Nanobody mutants against a pentapeptide repeat protein

The target is a pentapeptide repeat-containing protein from Gammaproteobacteria.

Target sequence: SDLAGGDFRGLDLRLLDAARVDFSDAYFRGADLRGVDLREARLEGASLAHAQISGTYFPLRLAPDEIRMSVNFGTRLRYLPEP

Starting nanobody, numbered sequentially rather than by an antibody scheme: QVQLVESGGGLVQAGGSLRLSCAASGRPISRLDIGWFRQAPGKEREIVGAIDGLTGKTYYADSVRGRVTISRDYAQNTVYLQMNSLKPEDTAVYYCAARSASSLNYYNGPGDIEYWGQGTQVTVSS

Backbone model:
Amino acid sequence: SDLAGGDFRGLDLRLLDAARVDFSDAYFRGADLRGVDLREARLEGASLAHAQISGTYFPLRLAPDEIRMSVNFGTRLRYLPEP
Amino acid sequence: QVQLVESGGGLVQAGGSLRLSCAASGRPISRLDIGWFRQAPGKEREIVGAIDGLTGKTYYADSVRGRVTISRDYAQNTVYLQMNSLKPEDTAVYYCAARSASSLNYYNGPGDIEYWGQGTQVTVSS
């Protein structure tokens, strides 16, 4: 699915099937993503400000500091270069 | 127990430059992630840029990319926001905010202690 630029702020997304969903540039401020498997989703440019991410699985190309800074301050996620 | 004080705001002509300071006390800035935010009248507060306290890696909003730089002075325990090529739309109250610079913090979710300064006004005249 293509949900790029989507507005998911404040939504309860814990039952989301995110496999192969494109969330590029999406807004997740305050969203509940606990336990969601995002490993096969695209998240480049998405913002996680104050999202709940306990138990959330993220793509390997997103470094932990990118995720932390986005949750803390709403910075847009940047992927590591492909090997 | 972290206190943040912004300074350096003022009136500047379009095209000019300004350096804002965020002086921290209570904890070394090497242990703080620092974000710079701004809020114009009638608008929502928005991120300007941020710096990871452990690594020094910086992050910038698209609206200011290429025009701002965040730097640190460990001796004065101060984080700076250098703003160049200022535009009237940059007029806002600028705030710094801090959170603990620990990899475990991104697992804590909303409600972690977030420290804020009281802000400094930047006014850009045309």

Every structure here, and every gain or loss in binding, is a computational estimate rather than a measurement.

1. Q: The starting nanobody is the first working design. Its I34 and G35 (CDR1) graze target F73, I51 (CDR2) grazes target M69, and G109 (CDR3) has no lasting contact. Is the mutant with I34V, G35E, I51T and G109D predicted to outperform it? A: No, it is predicted to underperform badly and is set aside. No reliable bound structure emerges. Charged side chains may be hard to fit where glycines stood, and trimming the isoleucines may loosen the nanobody's core, but the effects cannot be separated.

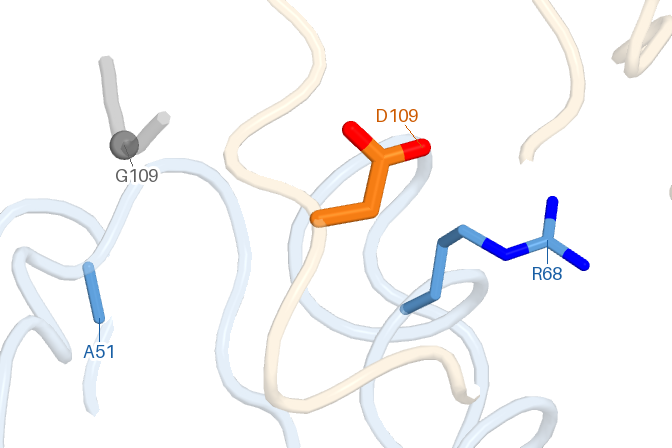
G109D overlaid on the working design's pose near target A51 and R68, with the old residue gray, the new one orange and target residues blue. Here and below, any dashes link polar atoms that lie close in one sampled model; the text counts only contacts that most of the models share.

2. Q: Binder Y59 (CDR2) lies against target E66, M69, T75 and R78, while P110 (CDR3) has no steady partner. If Y59R and P110W are made, is binding expected to suffer? A: Yes, severely, and the mutant is dropped. Its placement on the target is uncertain. Arginine gives up a broad aromatic surface and may bring positive charge near target R78, though exchanging a loop proline for tryptophan could also be costly.

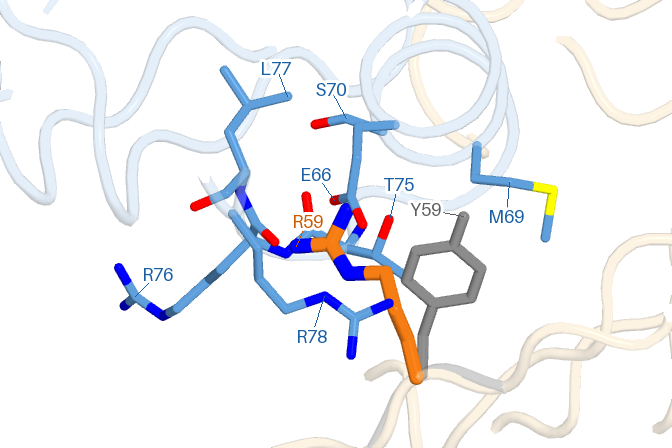
Y59R overlaid on the working design's pose, with target E66, M69, T75 and R78.

3. Q: Binder D52 (CDR2) forms a salt bridge with target R68 and touches M69, but sits near the like charge of target D65. True or false: D52N, with Y59S at the tyrosine just described, is predicted to favor binding. A: False; the pair is predicted to disfavor it strongly and is not kept. The complex cannot be modelled with confidence. Asparagine removes both an attraction and a repulsion, so its net effect is unclear. Serine is probably too small to cover the surface that Y59 does.

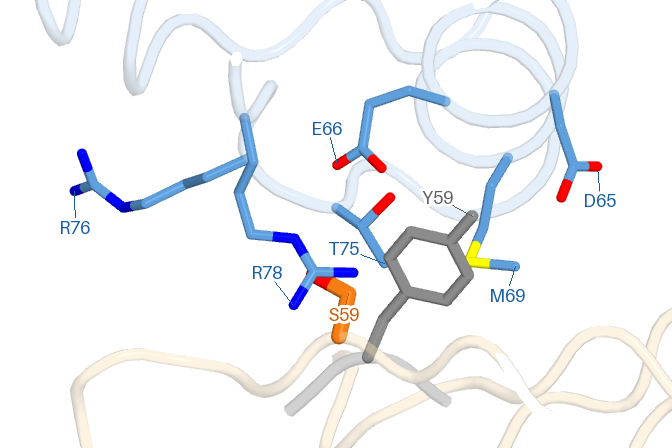
Y59S with target E66, M69, T75 and R78.

4. Q: Binder D33 (CDR1) pairs with the charge of target R68 and contacts M69 and F73. Binder Y106 (CDR3) rests on target I53, I67 and R68. Evaluate D33V with Y106M: better, worse or equivalent predicted binder? A: Much worse, so the working design stands. No dependable pose is found. Valine cannot form a salt bridge, and methionine replaces a rigid ring with a flexible chain, so both may weaken the grip around target R68.

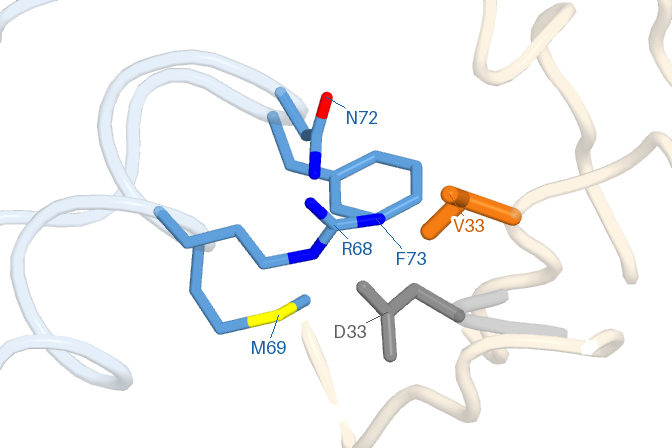
D33V with target R68, M69, N72 and F73.

5. Q: Binder K57 (CDR2) forms salt bridges with target D65 and E66, although it lies near the positive R78. Binder S102 (CDR3) brushes target R68. Could K57G with S102G give a tighter modelled hold? A: No, a looser one, and neither mutation is kept. G57 only skims target D65 and M69, and G102 has no steady contact. The nanobody shifts: its T58 loses a backbone hydrogen bond to target R78, which instead gains one from binder Y60 and a salt bridge from binder D62, with the like-charged binder R65 nearby. These new contacts apparently do not repay the loss of lysine's salt bridges.

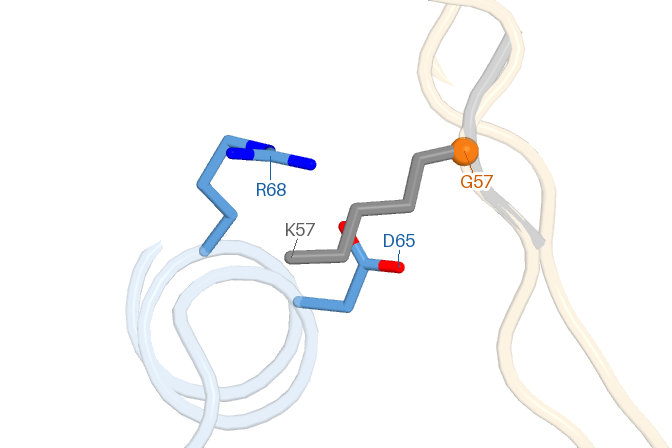
K57G near target D65 and R68, with the earlier binder overlaid on the mutant's pose.

6. Q: Binder A50 (CDR2) sits against target F73, and S102 lightly touches target R68. Is it correct that A50F with S102T outperforms the working design in the predictions? A: Incorrect; it falls far behind and is discarded. No convincing complex forms. Alanine already reaches target F73, so a phenyl ring may overfill the space, though threonine's part is untested alone.

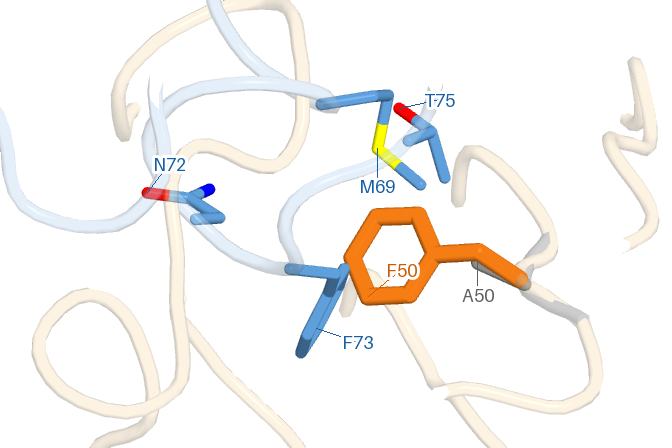
A50F overlaid on the working design's pose, with target M69, N72, F73 and T75.

7. Q: Binder R99 (CDR3) lies along target N72 and F73, while P110 has no regular contact. Would R99L with P110A harm predicted binding? A: Yes, greatly, and the working design is unchanged. The binding position is unresolved. Leucine offers nothing polar to target N72, and removing proline may let the loop lose its shape.

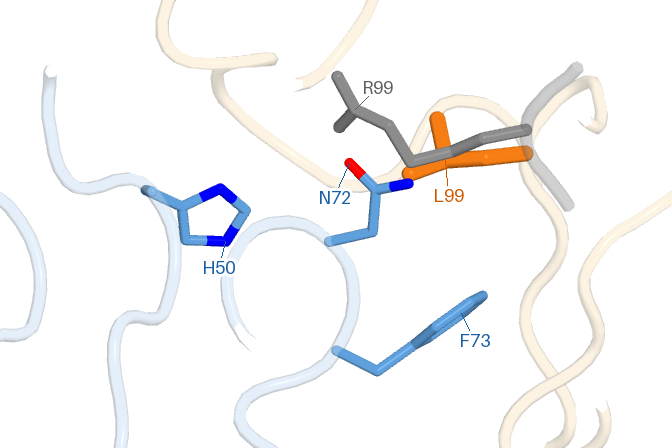
R99L with target H50, N72 and F73.

8. Q: Binder A101 (CDR3) just reaches target R68, and R99 contacts target N72 and F73. True or false: R99L with A101L is expected to favor binding. A: False; it is expected to disfavor binding heavily and is left behind. Again there is no trustworthy pose. R99L has now fared poorly with different partners, which casts suspicion on it, although L101 could also crowd target R68.

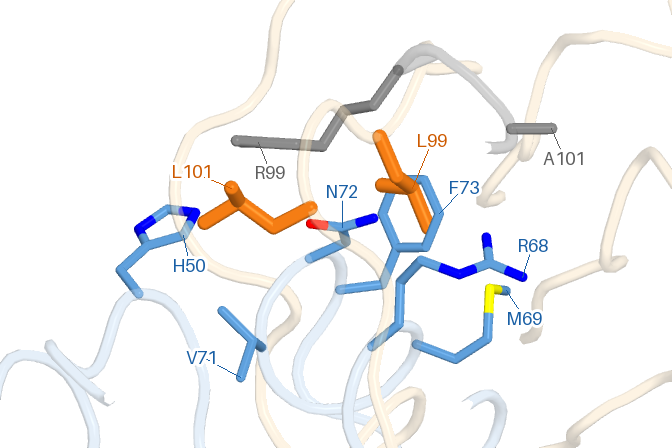
R99L and A101L overlaid on the working design's pose, with target R68, N72 and F73.

9. Q: Binder K57 pairs with target D65 and E66, while S100 (CDR3) has no stable contact. Evaluate K57I with S100E: is the predicted binding better, worse or equivalent? A: Far worse, so neither is adopted. The model settles on no clear arrangement. Like glycine, isoleucine cannot balance the target's acidic pair, which is a plausible cause. The result says little about S100E itself.

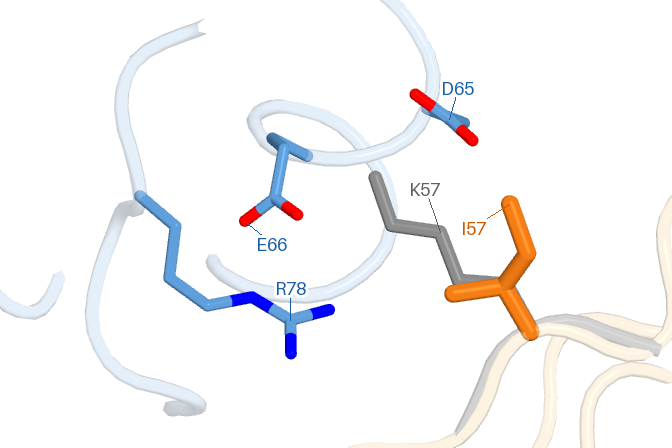
K57I overlaid on the working design's pose, with target D65, E66 and R78.

10. Q: Binder D33 and Y106 both meet target R68, the first by a salt bridge and the second by close packing. Could D33W with Y106W tighten the predicted hold? A: No, it is predicted to be far looser, and both are dropped. No reliable docking results. The salt bridge is no longer possible, and the bulky indole rings may not fit around target R68.

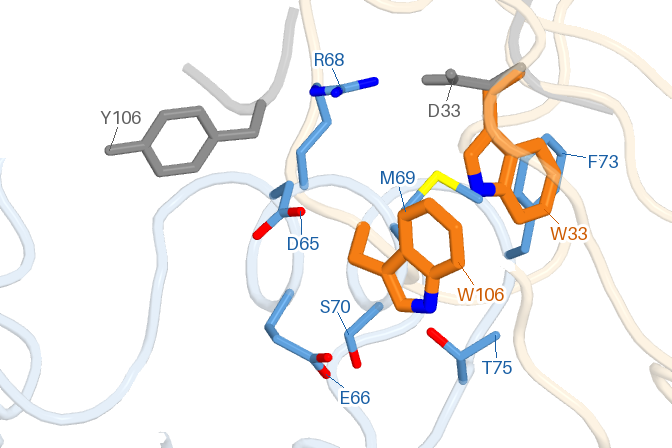
Y106W and D33W overlaid on the working design's pose, with target R68, M69 and F73.

11. Q: Binder G35 grazes target F73, and D52 lies between target R68 and D65. Does G35P with D52E outperform the working design in computed binding? A: No, it underperforms by a wide margin and is not retained. Its bound structure is uncertain. Proline may distort the strand at position 35, while glutamate keeps a negative charge that could still repel target D65.

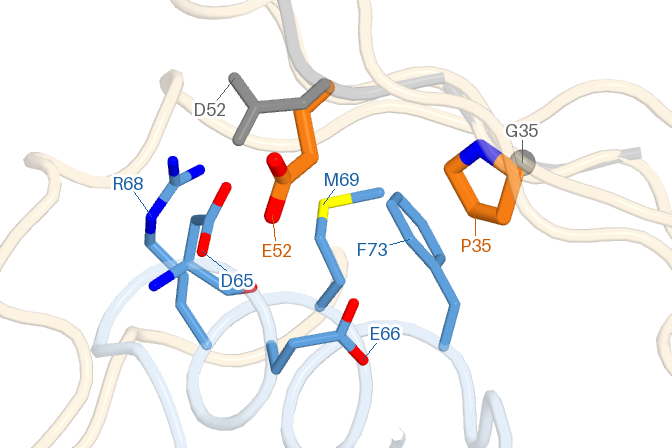
D52E and G35P overlaid on the working design's pose, with target D65, R68, M69 and F73.

12. Q: Binder G35 and T55 (CDR2) lightly touch target F73 and D65, respectively. Binder Y59 covers target E66, M69, T75 and R78, and R99 meets target N72 and F73. With G35E, T55L, Y59M and R99Y, would predicted binding suffer? A: Yes, sharply, and the working design stays. No credible complex is obtained. Blame cannot be assigned, but G35E and the loss of Y59 both recur from earlier poor mutants.

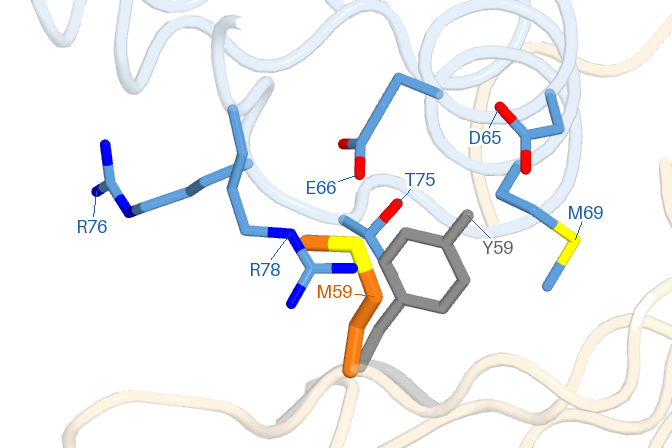
Y59M overlaid on the working design's pose, with target E66, M69, T75 and R78.

13. Q: Binder D33 bridges to target R68, and Y59 spans the patch from target M69 to R78. True or false: D33T with Y59H should favor modelled binding. A: False; it strongly disfavors it and is set aside. The pose is again undetermined. Threonine is polar but lacks aspartate's charge, and histidine is aromatic but smaller than tyrosine, so partial resemblance may not suffice.

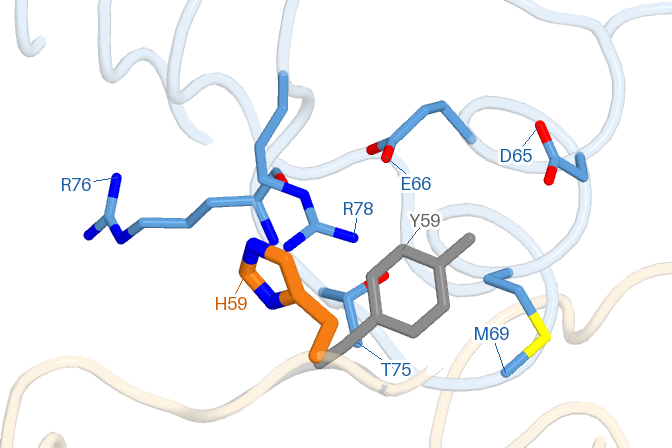
Y59H overlaid on the working design's pose, with target E66, M69, T75 and R78.

14. Q: Binder D52 attracts target R68, touches M69 and lies near the acidic D65, while S103 (CDR3) has no steady contact. Evaluate D52M with S103Q: better, worse or equivalent predicted binder? A: Much better, and it becomes the working design. M52 nestles against target R68 and M69, while Q103 remains without a partner. Binder T55 gains a hydrogen bond to target D65, K57 presses against that residue too, and A50 reaches target M69. Binder D33 and Y59 lose contact with target M69 and E66, respectively. Methionine probably helps by removing the repulsion with target D65 and adding nonpolar contact, which asparagine and glutamate supply poorly, while binder D33 still pairs with target R68. A contribution from Q103 cannot be excluded.

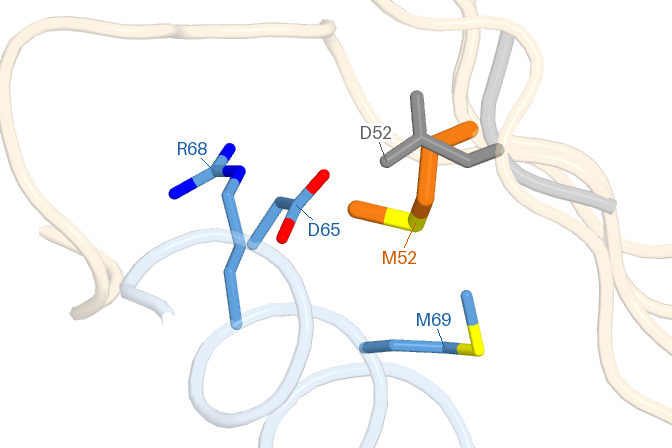
D52M with target D65, R68 and M69.

15. Q: Binder Y106 now contacts target I53, F58, P64, I67 and R68, and G111 (CDR3) has no lasting contact. Could Y106H with G111Q give a tighter predicted hold? A: Yes, a tighter hold, and both are carried forward. H106 trades the tyrosine's packing for a backbone hydrogen bond to target R68, and Q111 finds no steady partner. Binder Y107 leaves target S54 and settles on I67 and R68, while binder P110 meets target Q52. The smaller ring may let the loop reseat itself, though the mutations' shares are unknown.

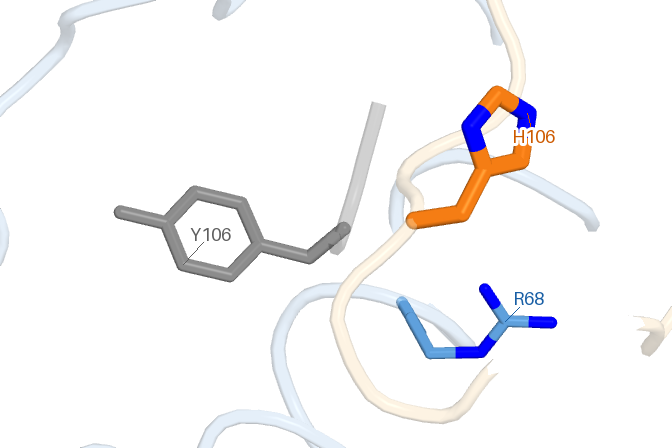
Y106H near target R68, with the earlier binder overlaid on the mutant's pose.

16. Q: In the binder's CDR3, R99 lies along target N72 and F73, S100 brushes target R68, N105 has no steady contact, and Y107 rests on target I53, I67 and R68. Is it correct that R99H, S100E, N105E and Y107T together are predicted to outperform the working design? A: Correct, and this mutant takes its place. H99 keeps arginine's contacts and adds a hydrogen bond to target N72. T107 touches target I53 and V71 and hydrogen-bonds to R68, as do binder E100 and S102 through backbone bonds, although the bond from binder H106 is lost. E105 has no steady partner, while binder L104 gains contact with target P64 and I67. The loop seems to enclose target R68 better, but no single mutation can take the credit. S100E, part of the poor ninth mutant, is evidently acceptable in this setting.

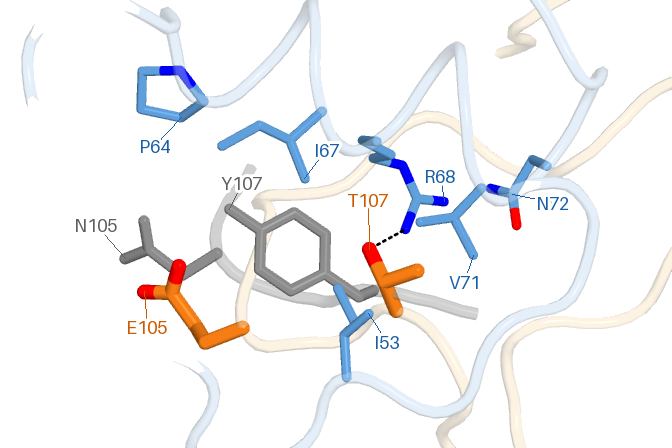
Y107T and N105E with target I53, P64, I67, R68 and V71.

17. Q: Binder K57 forms salt bridges with target D65 and E66 and touches M69, while L104 (CDR3) sits against target P64, I67 and R68. If K57Y and L104Y are made, is binding expected to suffer? A: Yes, and the working design is retained. Y57 contacts target D65, E66 and M69 and hydrogen-bonds to E66, but cannot form salt bridges. Y104 only grazes target R68, leaving P64 and I67 to binder E105. Binder Y59 and H99 also lose hydrogen bonds to target R76 and N72, respectively. Losing the positive charge and the leucine's snug fit may both contribute.

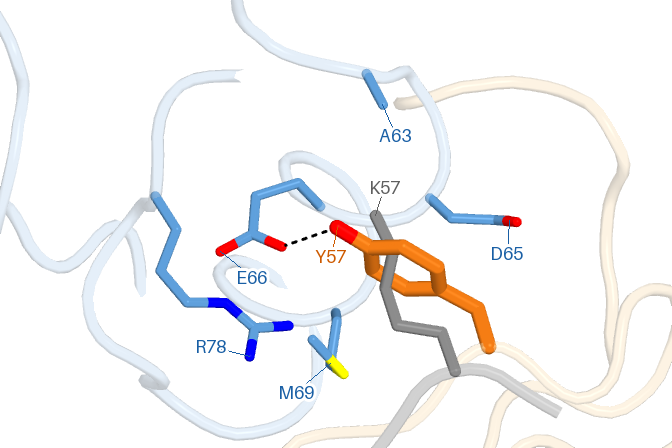
K57Y with target D65, E66, M69 and R78.

The best design overall is the sixteenth mutant, carrying D52M, R99H, S100E, S103Q, N105E, Y106H, Y107T and G111Q. It is predicted to bind far better than the starting nanobody, and its interface is modelled with confidence.

Final sequence: QVQLVESGGGLVQAGGSLRLSCAASGRPISRLDIGWFRQAPGKEREIVGAIMGLTGKTYYADSVRGRVTISRDYAQNTVYLQMNSLKPEDTAVYYCAAHEASQLEHTNGPQDIEYWGQGTQVTVSS

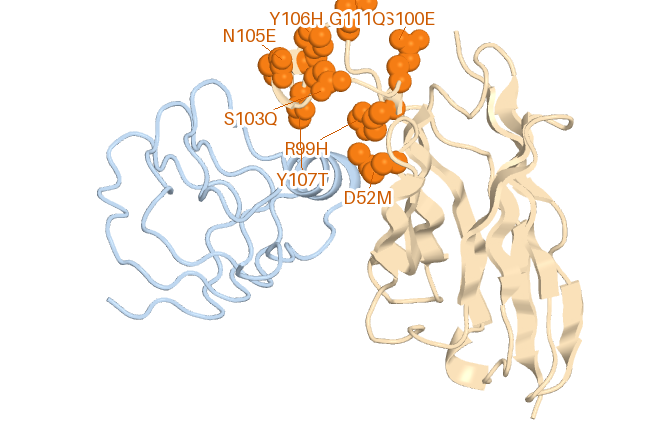
The whole final complex, with the target pale blue, the binder pale orange and side chains that differ from the start as orange spheres.

The predictions favor a binder that surrounds target R68 with an aspartate at position 33 and CDR3 hydrogen bonds involving E100, S102 and T107. At binder 52 they favor nonpolar methionine against target R68 and M69 over an acid near target D65. The acidic target pair D65 and E66 suits lysine at binder 57, supported by a hydrogen bond from T55. Tyrosine at binder 59 covers target M69, T75, R76 and R78. Target F73 is met by binder F37, a small A50 and H99, which also hydrogen-bonds to target N72, and leucine at binder 104 fits target P64 and I67.

The predictions discourage replacing binder D33, K57, Y59 or G35, adding bulk at 50 or 104, and placing leucine at 99. Because every mutant combines mutations, these preferences are inferences, firmest where different substitutions at one position point the same way.